# Refining a nanobody against a spider mite phosphatase

The target was magnesium-dependent phosphatase-1 from Tetranychidae, possibly a single domain of it: MKLTSLLRAAGKPRLAMIDLDFTLWPWGVDKFKMVPPYFKKDDGVYDSKGVKMEPFPEAEKALRLIKEHGIDLAAVSRSYYYHGGPVLLFYYGWSELFAHQEVFPARKTHHVTKLHEATGIPYSEMLLFDDEKRNIDDLSPLGVHCVEVNPNQGLTLNLVKKALESFGQLSGDQQQRAKIAG

The starting binder was a nanobody of 123 residues: QVQLQESGGGLVQAGDSLRLSCAASGRTIDDYDMGWFRQAPGKEREFVAASYGVDLYADSVKGRFTISRNNAKNTVYLQMNSLKPEDTAVYYCVAQAPDRSFNLFRSSAYDYWGQGTQVTVSS

A model of the two together, with the target as the first chain:
Amino acid sequence: MKLTSLLRAAGKPRLAMIDLDFTLWPWGVDKFKMVPPYFKKDDGVYDSKGVKMEPFPEAEKALRLIKEHGIDLAAVSRSYYYHGGPVLLFYYGWSELFAHQEVFPARKTHHVTKLHEATGIPYSEMLLFDDEKRNIDDLSPLGVHCVEVNPNQGLTLNLVKKALESFGQLSGDQQQRAKIAG
Amino acid sequence: QVQLQESGGGLVQAGDSLRLSCAASGRTIDDYDMGWFRQAPGKEREFVAASYGVDLYADSVKGRFTISRNNAKNTVYLQMNSLKPEDTAVYYCVAQAPDRSFNLFRSSAYDYWGQGTQVTVSS
């Protein structure tokens, strides 16, 4: 028996998977409404036509709140334009917040499986924030705790707080049931 | 599989310029994401620059270093101007196939590495 196992904070996820488009910013990078290449000026990030690219107003604070709880972040995206998201994360200064970035055009079951294999983190200890119901429908049966993001608001502080509180209640029940069954 | 060989390192004085070259073989670099990392003694490898759809630079080198390519010669360059003693390090050319995303600041994201070339900047 390891002391660290006894001291592990019950009821929090070990990994939070964060969708990019319509979760951190109000566009899809592979739809090219914002025209690549993107570039950073002293006062912000811009597309090739000079349109300013502003993320959702609470996105950064929400990401940092998750990190402050000791939860690793993974970016997960189905985008065919695989440079777009990572470049934006870099320009906004958010690349260092993410322990993992998985951006490729497949069902997100592939992204989650890859993260599970790379980290050893059980699906039941993973949290997903995603604006698309199809991704939630694909991942919930695996035991991932999925949170639907409003694509008009993106990731917010309130959504994160509610998700972490809800996760703690569900995980506590699961841990208690495992002890009784075991 | 791409193979990478750096050259152009050496001993220079603060304020000098130096150009590193990275010759690639085995495959053309046209579609590869290319970059440079460096490692000073006793420190972790750190990101310097990347050609990743656009040219990206670490804050510590922005405005002084320029990454560029010559696809006809299958070569990537790092032009280093206004060198400082803090730039002293082994410089590594790195490459990754462009068919997937990765965290470009992490050395573990790159599959292909050169052997490194020493740059020493004396004050």
């Amino acid at each position: 028996m390891k002391l660290t196992s006894l001291l592990r904070a019950a009821g929090k996820p070990r990994l939070a998977m964060i969708d990019l488009d319509f979760t951190l910013w109000p566009w899809g990078v592979d739809k090219f409404k914002m025209v690549p290449p993107y570039f950073k000026k002293d006062d912000g990030v811009y597309d090739s036509k000079g349109v300013k690219m502003e993320p959702f107003p609470e996105a950064e604070k929400a990401l940092r709140l998750i990190k402050e709880h000791g939860i690793d972040l993974a970016a997960v995206s189905r985008s065919y334009y695989y440079h777009g998201g990572p470049v934006l994360l870099f320009y906004y200064g958010w690349s260092e917040l993410f322990a993992h970035q998985e951006v490729f055009p497949a069902r997100k079951t592939h992204h989650v499986t890859k993260l599970h294999e790379a980290t050893g983190i059980p699906y039941s200890e993973m949290l997903l924030f995603d604006d698309e119901k199809r991704n939630i429908d694909d991942l919930s049966p695996l035991g991932v705790h999925c949170v639907e993001v409003n694509p008009n608001q993106g990731l917010t502080l309130n959504l994160v707080k509610k998700a972490l509180e809800s996760f703690g209640q569900l995980s506590g029940d699961q841990q208690q049931r495992a002890k009784i069954a075991g | 599989q791409v193979q990478l060989q750096e050259s152009g390192g050496g001993l220079v004085q603060a304020g000098d310029s130096l150009r590193l070259s990275c010759a690639a073989s085995g495959r053309t670099i046209d579609d590869y994401d290319m970059g440079w990392f460096r490692q000073a003694p006793g420190k972790e490898r750190e990101f310097v620059a990347a050609s990743y759809g656009v040219d990206l630079y670490a804050d510590s080198v922005k405005g002084r270093f320029t990454i560029s390519r010559n696809n006809a010669k299958n070569t990537v360059y790092l032009q280093m101007n206004s060198l400082k003693p803090e730039d002293t390090a082994v410089y590594y050319c790195v490459a990754q196939a462009p068919d997937r995303s990765f965290n470009l600041f992490r050395s573990s994201a790159y599959d292909y590495w050169g052997q490194g070339t020493q740059v020493t900047v004396s004050s």

The site centred on a helical stretch of the target bearing His83, Pro86, Val87, Phe90 and Tyr91. Nearby lay the loop residue Tyr82, Ser95, a loop containing Phe98 and Ala99, and a strand from Gln101 to Phe104. The nanobody met this surface with all three complementarity-determining regions (CDRs) and its framework residue Phe47. Numbering is sequential along each chain, rather than following an antibody scheme.

All structures and outcomes here were computed, so each verdict rests on prediction rather than experiment. Every mutant was built on, and compared with, the best design so far, called the incumbent.

## 1. p.Leu104Phe

Leu104, in the binder's CDR3, rested against the target's Phe90. Incorporating p.Leu104Phe was predicted to boost affinity, and the mutant became the incumbent.

The new ring kept that contact and also reached the target's Pro86. Its broader face probably covered this nonpolar patch better, outweighing the loss of a hydrogen bond from the binder's Asn103 to the backbone of target Ser95.

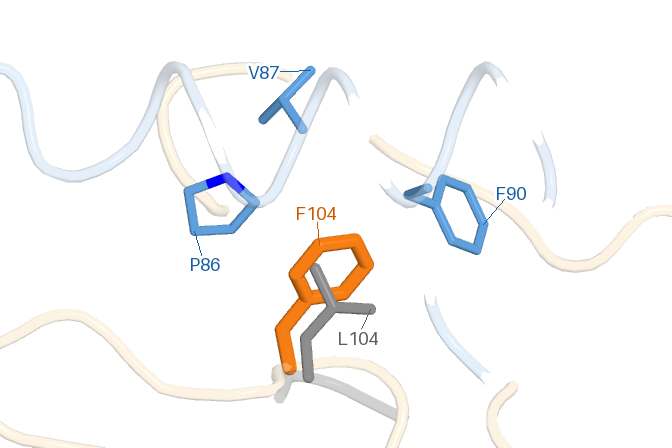
The p.Leu104Phe replacement, with the old side chain in gray, the new one in orange, and the target's Pro86, Val87 and Phe90 in blue. Throughout, dashed lines are the polar contacts of just the one model drawn; only those that persist from model to model count as bonds in the text.

## 2. p.Tyr52Phe

In CDR2, Tyr52 lay across the target's His83, Pro86 and Val87. Judged against the incumbent, p.Tyr52Phe conferred essentially no change in predicted binding, and it was not adopted.

Phenylalanine touched the same residues, suggesting that the ring did the work and the hydroxyl added little.

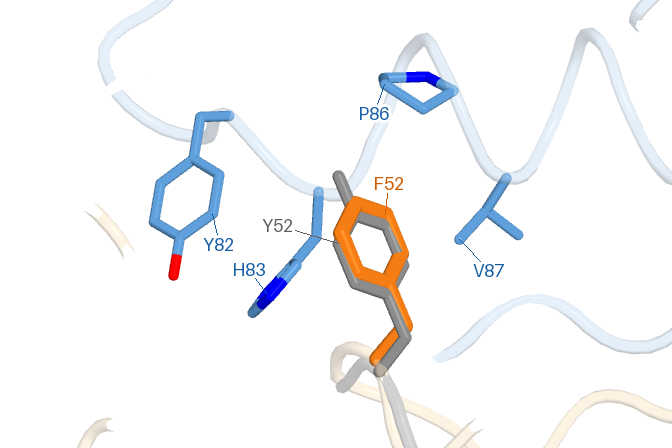
The p.Tyr52Phe replacement beside the target's Tyr82, His83, Pro86 and Val87.

## 3. p.Gly53Ser

The next CDR2 residue, Gly53, only grazed the target's His83. For the p.Gly53Ser mutant, modelled binding deteriorated sharply, so the incumbent stood.

The mutant could not be placed reliably on the target, leaving no contacts to interpret. Glycine fits tight spaces and adopts backbone angles that other residues resist, and either property may have mattered.

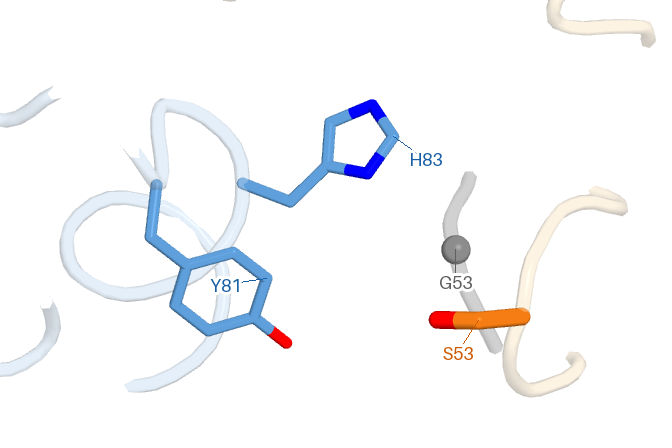
The p.Gly53Ser replacement near the target's Tyr81 and His83.

## 4. p.Asp33Asn

Asp33, in CDR1, formed a hydrogen bond with the target's His83. In the prediction, p.Asp33Asn strongly disfavored complex formation, and it was discarded.

No dependable binding arrangement emerged. Asparagine is about the size of aspartate but is uncharged and trades an acceptor oxygen for a donor group, so the histidine may have needed a carboxylate partner.

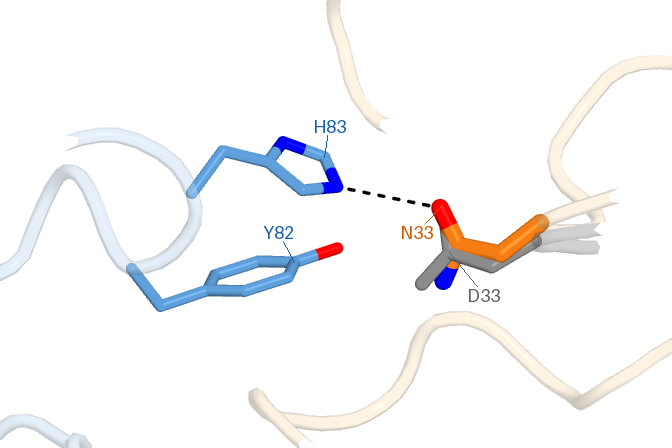
The p.Asp33Asn replacement with the target's Tyr82 and His83.

## 5. p.Tyr52Ala/p.Phe104Thr

The binder's Tyr52 covered target His83, Pro86 and Val87, while its Phe104 covered Pro86 and Phe90. Incorporating p.Tyr52Ala/p.Phe104Thr was predicted to reduce affinity greatly, and neither replacement was kept.

The position of this mutant on the target was uncertain. Removing both rings presumably stripped away much of the nonpolar interface, though the result could not apportion the loss between them.

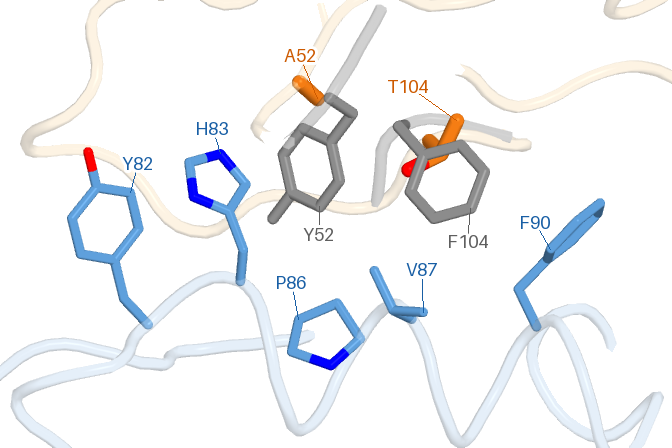
The p.Tyr52Ala/p.Phe104Thr replacements with the target's Tyr82, His83, Pro86, Val87 and Phe90.

## 6. p.Phe104Met

The binder's Phe104 bridged the target's Pro86 and Phe90. Compared with the incumbent, p.Phe104Met conferred diminished binding in the model, so phenylalanine stayed.

Methionine held on to Pro86 but lost Phe90. Leucine had done the reverse, which suggested that a flat ring spanned this patch better than either aliphatic chain.

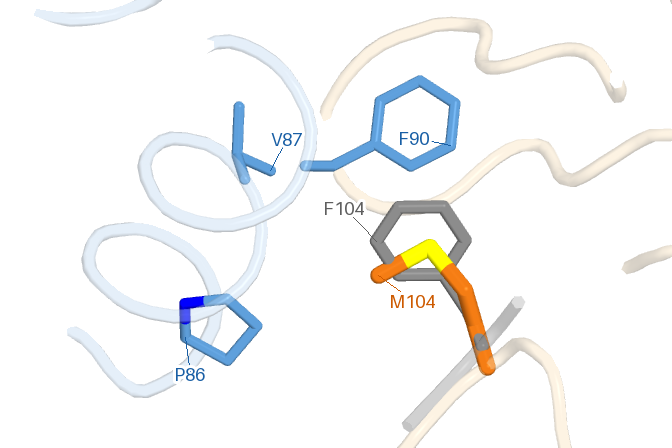
The p.Phe104Met replacement beside the target's Pro86, Val87 and Phe90.

## 7. p.Tyr52Leu

The ring of binder Tyr52 sat against target His83, Pro86 and Val87. For the p.Tyr52Leu mutant, predicted binding weakened, and the incumbent remained.

Leucine touched His83 and made a backbone hydrogen bond to it, but reached neither Pro86 nor Val87. The binder's Leu56 picked up Val87, apparently too little to make up for the missing ring.

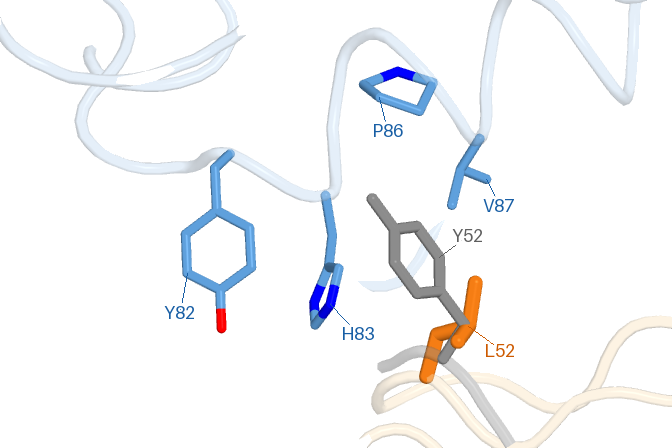
The p.Tyr52Leu replacement with the target's Tyr82, His83, Pro86 and Val87.

## 8. p.Arg100Trp

Arg100, in CDR3, made only glancing contact with the target's Tyr82, Val103 and Phe104. By computation, p.Arg100Trp disfavored complex formation, and it was dropped.

Tryptophan did settle against the target's Phe104, so the contacts did not explain the loss. A flexible, charged side chain may simply have suited this position better.

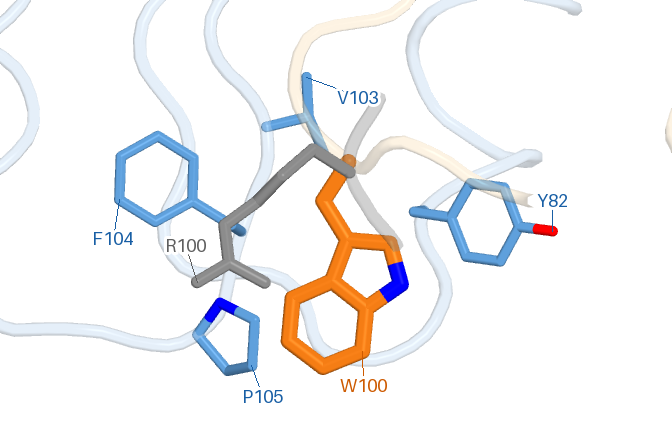
The p.Arg100Trp replacement near the target's Tyr82, Val103, Phe104 and Pro105.

## 9. p.Gly53Arg

The binder's Gly53 lay just within reach of target His83. Incorporating p.Gly53Arg was predicted to reduce affinity severely, and glycine was retained.

As with serine, no trustworthy complex was obtained. Similar results from a small side chain and a long, charged one pointed to a need for glycine itself.

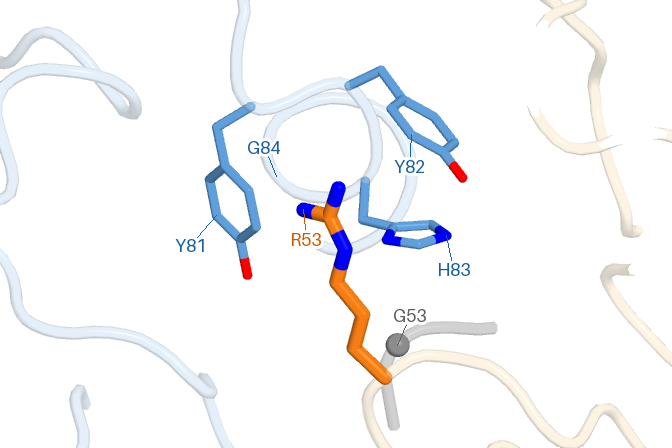
The p.Gly53Arg mutant laid onto the earlier design's pose, with the target's Tyr81, Tyr82, His83 and Gly84.

## 10. p.Tyr52Thr

Tyr52 still linked CDR2 to the target's His83, Pro86 and Val87. Judged against the incumbent, p.Tyr52Thr conferred much poorer predicted binding, and it was set aside.

The model found no convincing placement. Short, polar threonine probably covered even less of the helix than leucine had, and shrinking this residue alone was enough for a large loss.

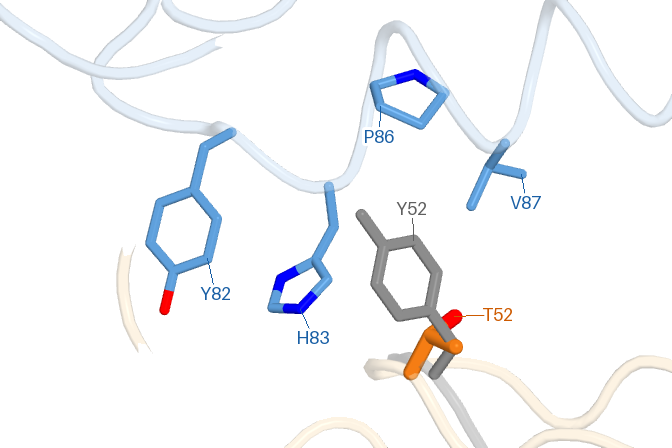
The p.Tyr52Thr replacement beside the target's Tyr82, His83, Pro86 and Val87.

## 11. p.Tyr52Phe/p.Asp99Gly

The binder's Tyr52 contacted target His83, Pro86 and Val87, whereas Asp99, in CDR3, had no lasting contact with the target. For the p.Tyr52Phe/p.Asp99Gly mutant, modelled binding improved greatly, and both replacements entered the new incumbent.

Phe52 kept the same partners, and Gly99 formed a backbone hydrogen bond to the target's Tyr82. Because p.Tyr52Phe alone had been neutral, the gain probably came from p.Asp99Gly, although the two may have cooperated. Glycine may have let the loop bend toward Tyr82.

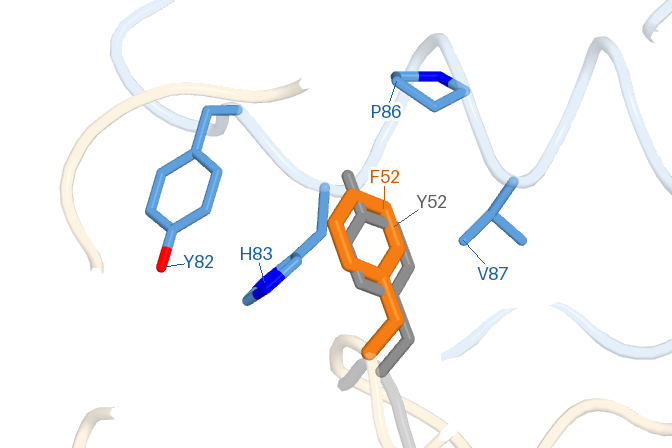
The p.Tyr52Phe replacement from this mutant, with the target's Tyr82, His83, Pro86 and Val87.

## 12. p.Phe52Met/p.Ser101Met

The binder's Phe52 lay on target His83, Pro86 and Val87. In CDR3, Ser101 nestled against target Tyr82, Pro86 and Val103, sharing a backbone-to-backbone hydrogen bond with the last. Together, p.Phe52Met/p.Ser101Met were predicted to disfavor complex formation, and neither was carried forward.

Like leucine before it, Met52 kept only His83, with a backbone hydrogen bond to it. Met101 merely brushed Tyr82 and lost the bond to Val103. Both positions gave up contacts, so either could have been responsible.

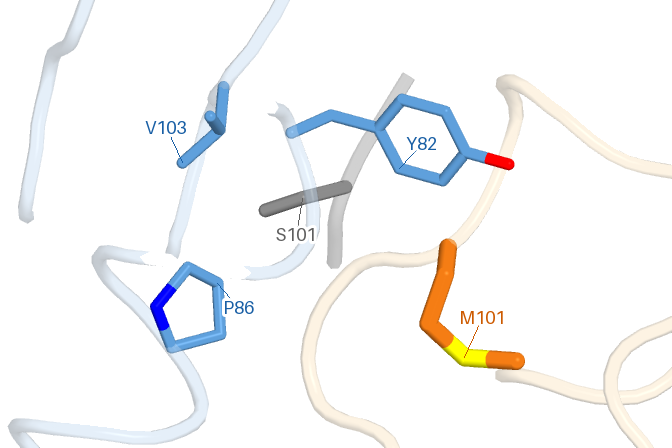
The p.Ser101Met replacement from this mutant, with the target's Tyr82, Pro86 and Val103.

## 13. p.Ser101Trp

The binder's Ser101 sat among target Tyr82, Pro86 and Val103, its backbone bonded to that of Val103. Incorporating p.Ser101Trp was predicted to reduce affinity sharply, so serine stayed.

Tryptophan preserved the Pro86 and Val103 interactions, and it touched and hydrogen-bonded to the target's Gln101, but it lost Tyr82. These contacts hardly accounted for so large a drop. Bulk may have displaced the loop from Tyr82, as also seemed possible with methionine.

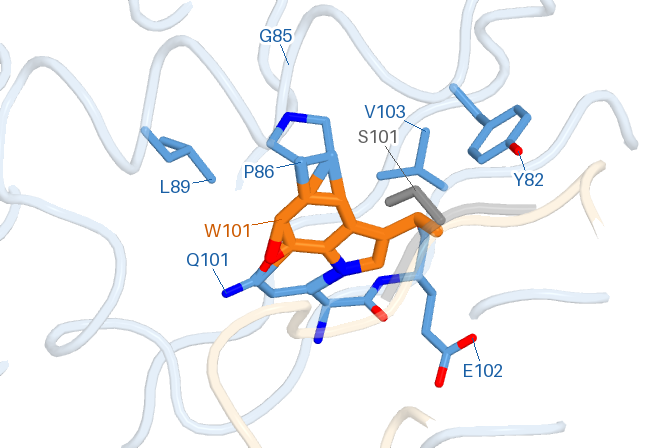
The p.Ser101Trp replacement among target residues including Tyr82, Pro86, Gln101 and Val103.

## 14. p.Phe102Thr

Phe102, in CDR3, only skimmed the target's Pro86 and Gln101. Against the incumbent, p.Phe102Thr conferred improved binding in the prediction, and it was adopted.

Threonine fitted against the target's Tyr82 and Pro86. The ring had contributed little contact for its size, and a compact side chain probably let the loop sit closer.

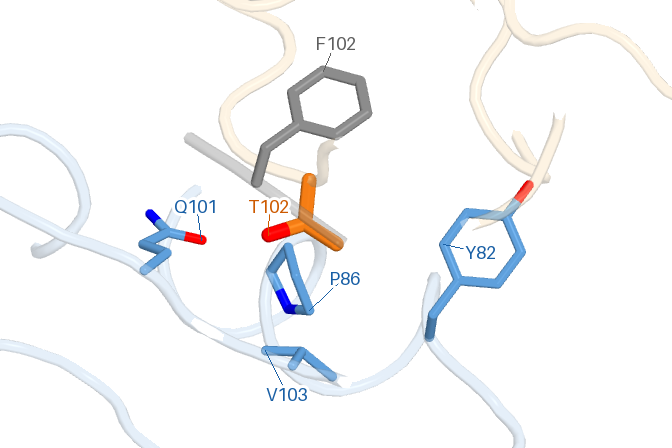
The p.Phe102Thr replacement with the target's Tyr82, Pro86, Gln101 and Val103.

## 15. p.Phe105Ser

Further along CDR3, Phe105 leaned on the target's Ser95. For the p.Phe105Ser mutant, computed binding improved, making it the incumbent.

Serine contacted the target's Phe90 instead. No new hydrogen bond explained the gain, but removing a bulky ring from beside the polar Ser95 may have eased the fit.

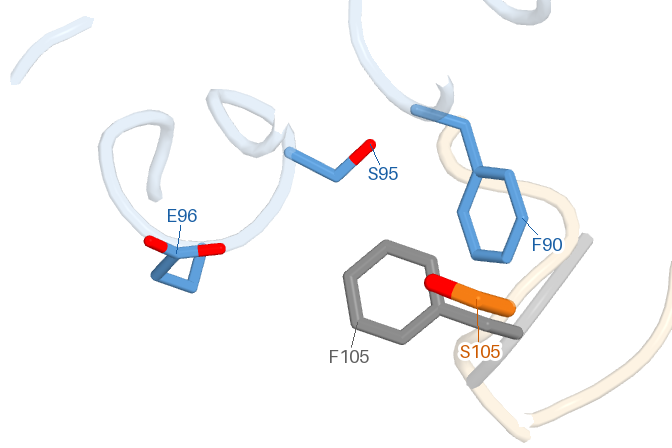
The p.Phe105Ser replacement near the target's Phe90, Ser95 and Glu96.

## 16. p.Arg106Glu

Arg106, also in CDR3, hydrogen-bonded to the backbone of the target's Phe98 and Ala99. In the model, p.Arg106Glu disfavored complex formation, and arginine was kept.

Glutamate made no persistent contact. Arginine can donate hydrogen bonds to backbone carbonyls and a carboxylate cannot, which probably explained the loss. The target's nearby Glu96 may also have repelled the new charge.

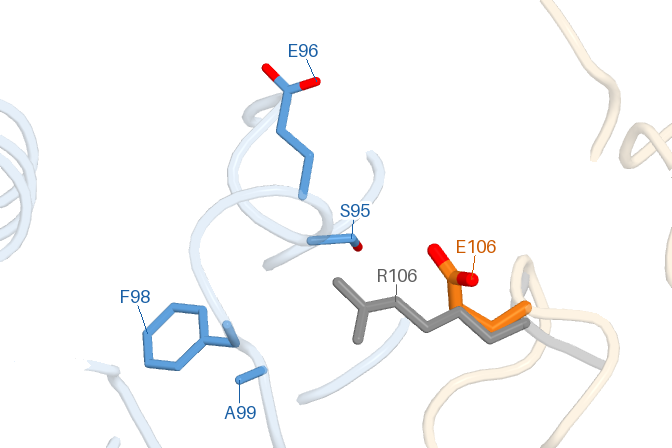
The p.Arg106Glu replacement with the target's Ser95, Glu96, Phe98 and Ala99.

## 17. p.Phe52Trp

By this stage the binder's Phe52 touched target Tyr82 as well as His83, Pro86 and Val87. Incorporating p.Phe52Trp was predicted to reduce affinity, and the incumbent stood.

Tryptophan retained only His83. Elsewhere, the binder's Ser101 gained contact with target Pro86, while its Ser105 lost Phe90. The larger ring system probably could not lie where a single ring had.

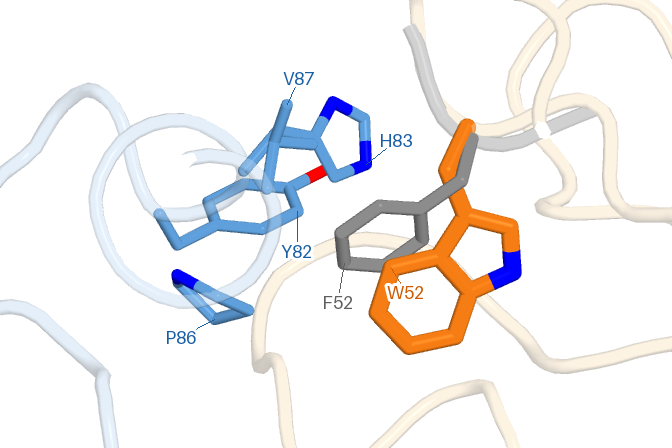
The p.Phe52Trp replacement beside the target's Tyr82, His83, Pro86 and Val87.

## The resulting design

The best design overall was mutant 15, which carried p.Tyr52Phe/p.Asp99Gly/p.Phe102Thr/p.Leu104Phe/p.Phe105Ser. Its interface was modelled with confidence, and its predicted binding far exceeded that of the starting nanobody.

Its sequence was: QVQLQESGGGLVQAGDSLRLSCAASGRTIDDYDMGWFRQAPGKEREFVAASFGVDLYADSVKGRFTISRNNAKNTVYLQMNSLKPEDTAVYYCVAQAPGRSTNFSRSSAYDYWGQGTQVTVSS

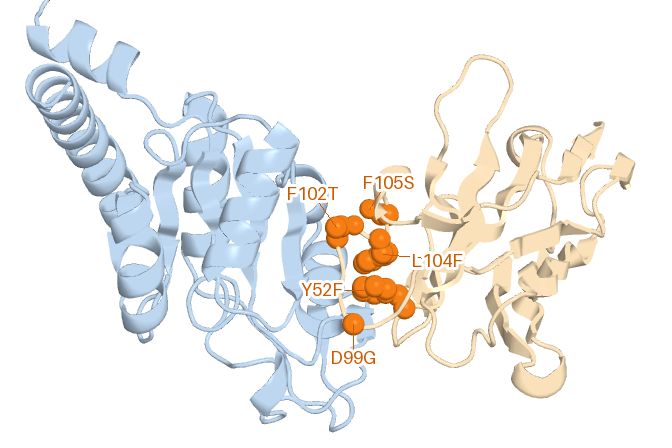
The whole final complex, with the target in pale blue, the binder in pale orange, and side chains that differ from the start as orange spheres.

## What the predictions favored at this target

The predictions favored single aromatic rings over the target's helix. Binder position 52 did best with phenylalanine or tyrosine across His83, Pro86 and Val87, and position 104 with phenylalanine across Pro86 and Phe90. The binder's Phe47, Val54 and Leu56 extended this nonpolar cover but were never varied.

Around those rings, small residues were preferred. Gly99 and Ser101 hydrogen-bonded to target Tyr82, and Ser101 also paired with the backbone of Val103. Threonine at 102 and serine at 105 each outperformed phenylalanine, although Thr102 was not among the main contacts in the final model.

Charged residues supplied the polar anchors. The binder's Asp33 hydrogen-bonded to target Tyr82 and His83, and Arg106 to the backbone of Phe98 and Ala99. Arg100 ended up in a salt bridge with target Glu102, despite the like charge of Lys114 nearby.

On this evidence, the changes to avoid were adding a side chain at 53, neutralizing Asp33, reversing the charge at 106, placing tryptophan at 52, 100 or 101, and giving up the ring at 52 or 104.